Scientist: What is the target, and where does the binder sit?

Colleague: It is a MoaD/ThiS family protein from Chloroflexota. A 64-residue minibinder lays two helices across its strands and the neighbouring loops. All structures and binding outcomes here come from computation, and none is measured.

Scientist: The target sequence is: MQVNFYADLRPLAGGKTVDLNVSAPVTARQALASITRTRPALAEKIWTASGELYDHIHVFINGRQSVFLPQGMETPVQAEDTLDVFPPVGGGSER

The starting binder is: NIDELGRQMIKEFDDFDDQNYPILFGDDDDDDDDAIRARRAAESAYNKLMNRYLSLIAEEAAKQ

The predicted pose of the binder on its target:
Amino acid sequence: MQVNFYADLRPLAGGKTVDLNVSAPVTARQALASITRTRPALAEKIWTASGELYDHIHVFINGRQSVFLPQGMETPVQAEDTLDVFPPVGGGSER
Amino acid sequence: NIDELGRQMIKEFDDFDDQNYPILFGDDDDDDDDAIRARRAAESAYNKLMNRYLSLIAEEAAKQ
Repeated sequence: MQVNFYADLRPLAGGKTVDLNVSAPVTARQALASITRTRPALAEKIWTASGELYDHIHVFINGRQSVFLPQGMETPVQAEDTLDVFPPVGGGSER
Repeated sequence: NIDELGRQMIKEFDDFDDQNYPILFGDDDDDDDDAIRARRAAESAYNKLMNRYLSLIAEEAAKQ
């Protein structure tokens, strides 16, 4: 499966797209966590200190924003699926 | 509909990043007034585009 990163996440991810080899059922949350586990600078942008997804990080699963899916970030994903991950830039309070 | 808005958003931001990456996420000019102004303008454009699509998607979702 492919996970696309935007804005200042791209250099932290090592490029536009990270390919994840999905051989077992995983959720979107698990897929993103797997990618960030080896990328600590990316993880700091995406996950709070408590391990929760920041509210200002927007994840789209196959072109649909996760908050409008019935299972949200627990949506199961497959090898042909795509995630798109968007950060904030310069705006708003993060704290 | 929500799926079309999501596809449009994804395409727009892919294009936006390709065009604006050196200005927004480069680190070669922190003190120049013109570079600061250009970065601020690109940040404003990114946030406007983000807010526009997030609002349209939320409105579409609220319809049903």

What do p.Glu43Met and p.Ala61Met do together? Binder Glu43 rests against target Val89, and Ala61 against target Phe68.

Colleague: Predicted affinity stays about level, so the starting design remains the current lead. Each methionine keeps the same partner, suggesting that the added nonpolar length finds little to cover.

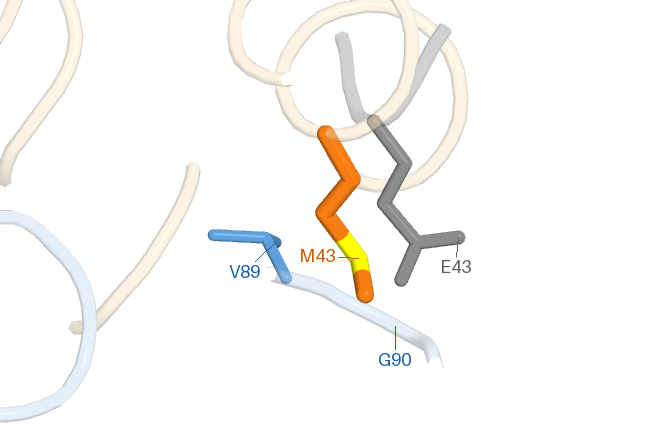
The p.Glu43Met edit near target Val89 and Gly90, with the old side chain gray, the new one orange and target residues blue. These views use one predicted model apiece and draw its polar contacts as dashes; some don't hold up in repeat predictions, and the text doesn't count them.

Scientist: What about p.Gly6Gln, p.Phe13Leu, p.Asp17Leu and p.Lys48Asp? Gly6 grazes target Phe60 and Gly63, and Phe13 meets target Tyr6 and Phe86. Asp17 forms a salt bridge with target Arg10 and a hydrogen bond to Ala7's backbone. Lys48 has no lasting contact.

Colleague: There is little change in predicted affinity, and none is kept. Gln6 reaches target Arg64 and Gln65's backbone, Leu13 retains only Phe86, and Leu17 covers Tyr6 and Ala7. Gains and losses may cancel.

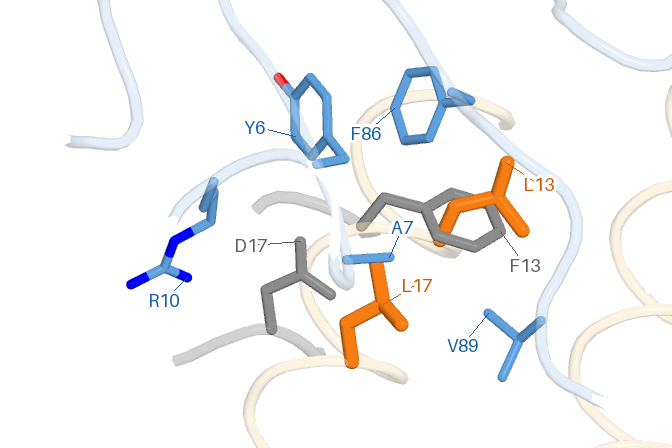
The p.Asp17Leu and p.Phe13Leu edits with target Tyr6, Ala7, Arg10 and Phe86.

Scientist: And p.Asp17Leu alone, replacing the partner of target Arg10 and Ala7?

Colleague: Predicted affinity rises, making this mutant the current lead. Leu17 lies against target Tyr6 and Ala7, while binder Tyr21 now hydrogen-bonds to Ala7's backbone. Covering that nonpolar patch is probably worth more than the lost salt bridge, since a charged group is costly to strip of water.

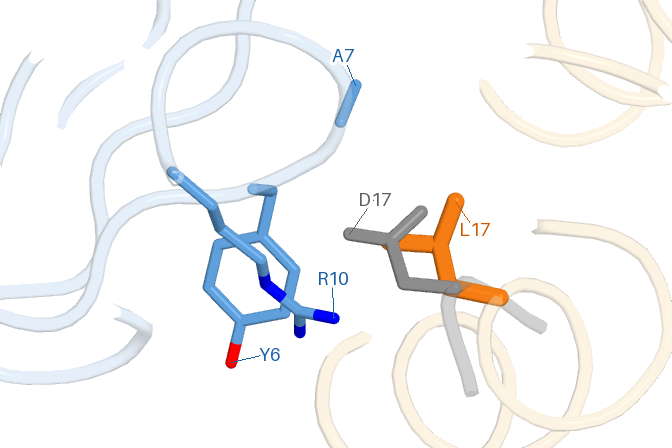
The p.Asp17Leu edit beside target Tyr6, Ala7 and Arg10.

Scientist: How does p.Tyr46Trp fare? Tyr46 touches target Ala7, Pro88 and Val89, and hydrogen-bonds to Pro87's backbone.

Colleague: Predicted affinity falls, so tyrosine stays. Trp46 reaches target Tyr6 but loses Pro88 and the Pro87 bond, and binder Tyr21 loses its bond too. The larger ring seems to sit poorly among these particular neighbours.

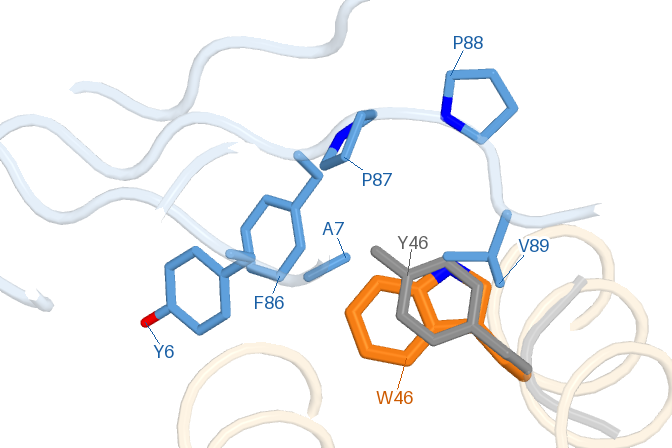
The p.Tyr46Trp edit among target Tyr6, Ala7 and Phe86 through Val89.

Scientist: Binder Phe13 lies against target Tyr6 and Phe86. What happens with p.Phe13Met?

Colleague: The predicted affinity rises, and this edit is kept. Met13 touches only Phe86, but binder Met50 moves from Phe86 to target Pro87 and Pro88, and binder Leu54 gains target Phe60. A flexible nonpolar chain may let the second helix settle better.

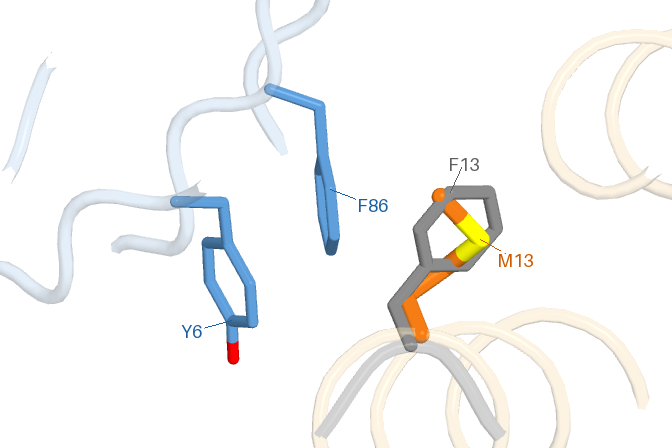
The p.Phe13Met edit near target Tyr6 and Phe86.

Scientist: Consider p.Asp14Pro, p.Leu17Pro, p.Arg39Phe and p.Ile57Arg. Asp14 pairs with target Arg10 and Lys16, Leu17 covers Tyr6 and Ala7, Arg39 has no stable partner, and Ile57 meets target Phe60 and Phe68.

Colleague: Predicted affinity falls sharply, and the mutant is discarded. No reliable bound arrangement emerges. Prolines could break the first helix, and arginine puts charge against aromatic rings, but the blame cannot be divided.

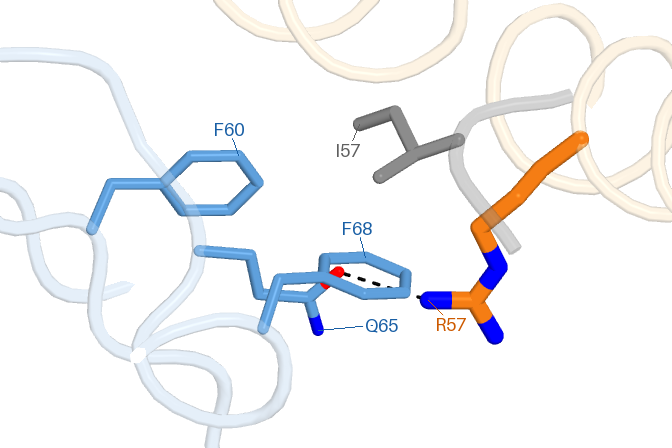
The p.Ile57Arg edit with target Phe60, Gln65 and Phe68.

Scientist: What of p.Arg39Tyr, at that position without a stable partner?

Colleague: Arginine stays, because predicted affinity falls. Tyr39 adds a hydrogen bond to the backbone of target Gly90, so the contacts don't explain the loss.

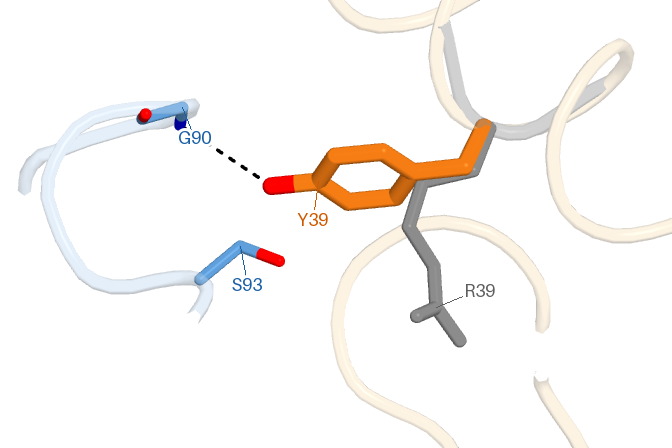
The p.Arg39Tyr edit near target Gly90 and Ser93, with the old binder overlaid on the new pose.

Scientist: And p.Met13Gln, where methionine touches target Phe86?

Colleague: Here predicted affinity falls, and Met13 is retained. Glutamine still meets Phe86, but the contacts that binder Met50 and Leu54 gained with Met13 disappear. The two side chains are similar in length, so the polar amide is the likely problem.

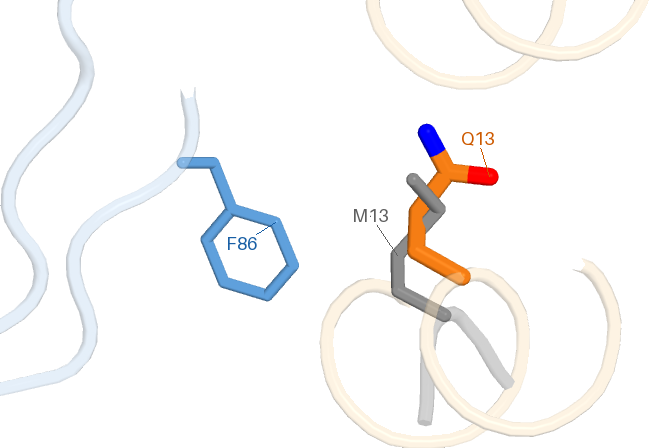
The p.Met13Gln edit beside target Phe86.

Scientist: Take p.Tyr21Trp, p.Pro22Glu, p.Ser44Asp and p.Tyr46Trp. Tyr21 now only brushes target Ala7, Arg10 and Pro11, and Pro22 and Ser44 make no regular contact. Tyr46 still holds Ala7 and the Pro87 to Val89 stretch.

Colleague: Predicted affinity rises, and all four enter the current lead. Trp21 presses on target Ala7 and Arg10, while Glu22 and Asp44 remain unengaged. Trp46 covers target Tyr6, Ala7, Phe86, Pro88 and Val89, this time preserving the Pro87 bond. Its fit apparently depends on its surroundings, which also now include Met13, so no single edit earns the credit.

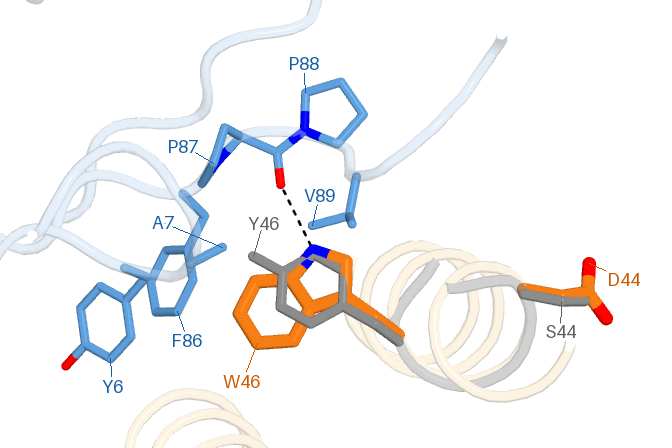
The p.Tyr46Trp and p.Ser44Asp edits with target Tyr6, Ala7 and Phe86 through Val89.

Scientist: What follows from p.Asp29Gln with p.Glu43Asp? Asp29 is an unengaged loop residue, and Glu43 lies along target Val89 and Gly90.

Colleague: A fall in predicted affinity, so neither is kept. Gln29 merely skims target Arg95, Asp43 loses Gly90, and binder Trp21 loses target Ala7. Aspartate may be too short, though the edits are not separated.

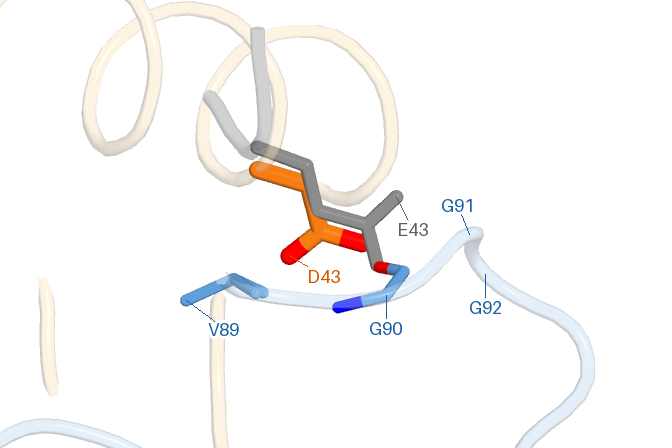
The p.Glu43Asp edit beside target Val89 through Gly92.

Scientist: Binder Leu54 sits on target His58 and Phe60. How about p.Leu54Lys?

Colleague: Predicted affinity falls steeply, and leucine stays. Lys54 leaves both rings and only grazes target Gln65 and Phe68, while binder Met9, Trp21 and Trp46 also lose contacts. This patch probably needs nonpolar cover and accommodates a charge badly.

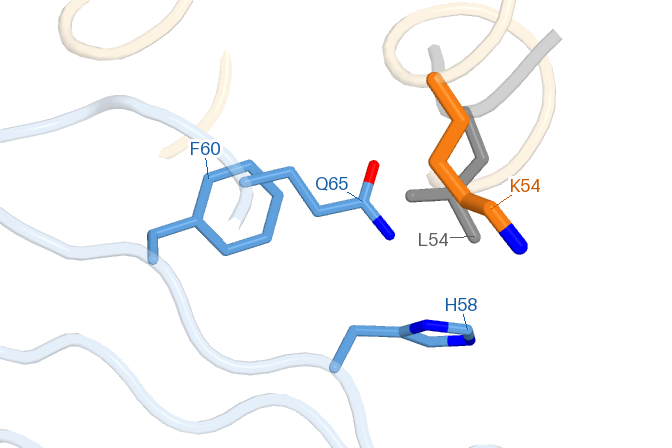
The p.Leu54Lys edit near target His58, Phe60 and Gln65.

Scientist: What about p.Asn1Ser and p.Asp30Pro, at loop positions with no consistent target contact?

Colleague: With these, predicted affinity rises, and both carry forward. Neither new residue engages the target, so contacts offer no explanation. Proline might stiffen the binder's loop, but that is conjecture.

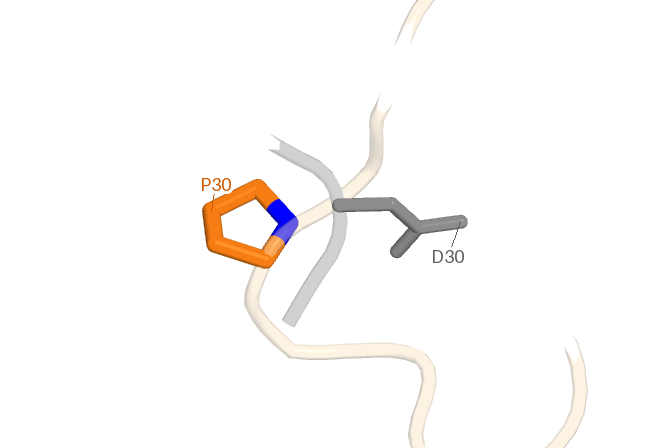
The p.Asp30Pro edit, with no target residue close enough to draw.

Scientist: And p.Phe25Lys? That ring rests on target Ala7 and Asp8.

Colleague: The fall in predicted affinity is large, so the edit is dropped. Lys25 finds no lasting partner, even with Asp8 available. The binder shifts, and its Asp14 loses the salt bridge to target Lys16. The ring likely anchors this end of the helix.

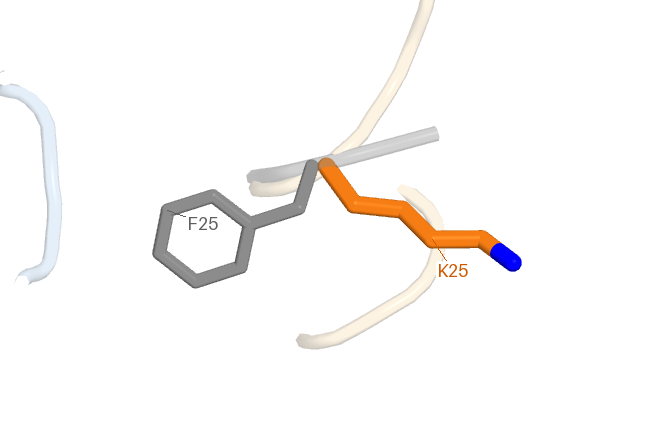
The p.Phe25Lys edit, with the old binder overlaid on the new pose and no target residue close enough to draw.

Scientist: How do p.Met50Trp and p.Ala61Ile fare? Met50 contacts target His58, Pro87 and Pro88, and Ala61 contacts target Phe68.

Colleague: Predicted affinity falls a long way, leaving the current lead unchanged. Trp50 trades the prolines for target Phe60 and Phe86, Ile61 keeps Phe68, and binder Met9, Trp21 and Glu43 lose contacts. Crowding by tryptophan is plausible, but isoleucine may contribute.

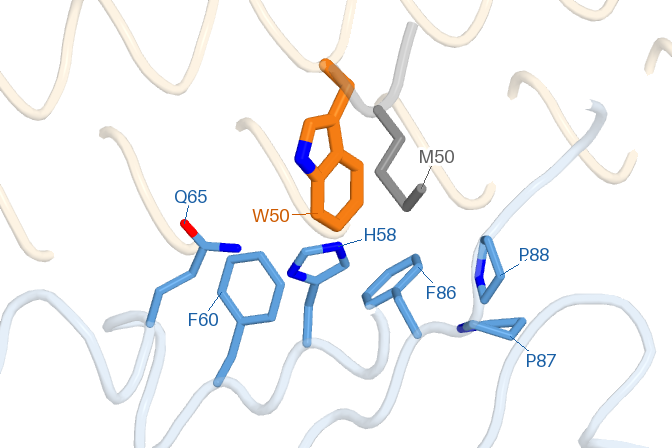
The p.Met50Trp edit among target His58, Phe60 and Phe86 through Pro88.

Scientist: What do p.Asp3Val and p.Tyr53His do? Asp3 makes a salt bridge with target Arg64, and Tyr53 has no persistent contact.

Colleague: Predicted affinity rises, and the mutant becomes the current lead. Val3 nestles against target Gly63 and Arg64, while His53 stays unengaged. Nonpolar packing may suit this loop better than a charge pair, although either edit could be responsible.

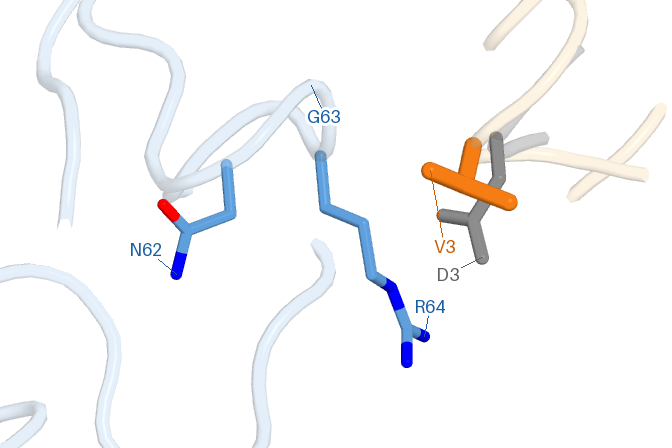
The p.Asp3Val edit beside target Asn62, Gly63 and Arg64.

Scientist: And p.Phe25Leu, replacing the ring on target Ala7 and Asp8?

Colleague: Predicted affinity falls, so phenylalanine stays. Leu25 keeps both partners, but binder Trp21 loses target Ala7 and Arg10. Leucine seems to do part of the job that lysine could not, while the full ring may also brace Trp21.

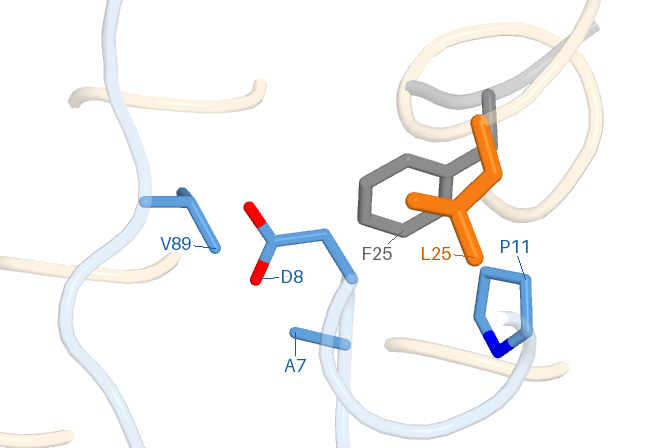
The p.Phe25Leu edit near target Ala7, Asp8 and Pro11.

Scientist: Which design is best overall?

Colleague: The lead that gained p.Asp3Val and p.Tyr53His. Its predicted affinity is far above the start's, and its interface is modelled with confidence. Its sequence is: SIVELGRQMIKEMDDFLDQNWEILFGDDDPDDDDAIRARRAAEDAWNKLMNRHLSLIAEEAAKQ

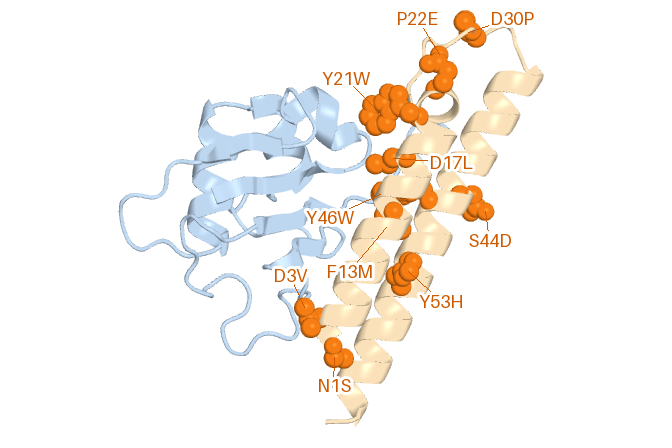
The final complex, with the target pale blue, the binder pale orange and side chains that differ from the start as orange spheres.

Scientist: So what does this target want from a binder?

Colleague: The predictions favor well-fitted nonpolar cover. On the binder's first helix, that means flexible Met13 on target Phe86, Leu17 on Tyr6 and Ala7, and aromatic Phe25 on Ala7 and Asp8. On its second, Leu54 covers target His58 and Phe60, with Met50 on Pro87 and Pro88 and Ile57 on Phe60 and Phe68. Binder Trp21, Trp46 and Val3 belong to the favored design, but each arrived with other edits.

Some polar contacts persist: binder Asp14 pairs with target Arg10 and Lys16, and binder Trp46 and Asn47 hydrogen-bond to the backbone of target Pro87 and Val89.

The predictions argue against lysine at binder positions 25 and 54, glutamine at 13, a smaller side chain at 25 and tyrosine at 39. Less certainly, they disfavor prolines at 14 and 17, arginine at 57 and extra bulk at 50.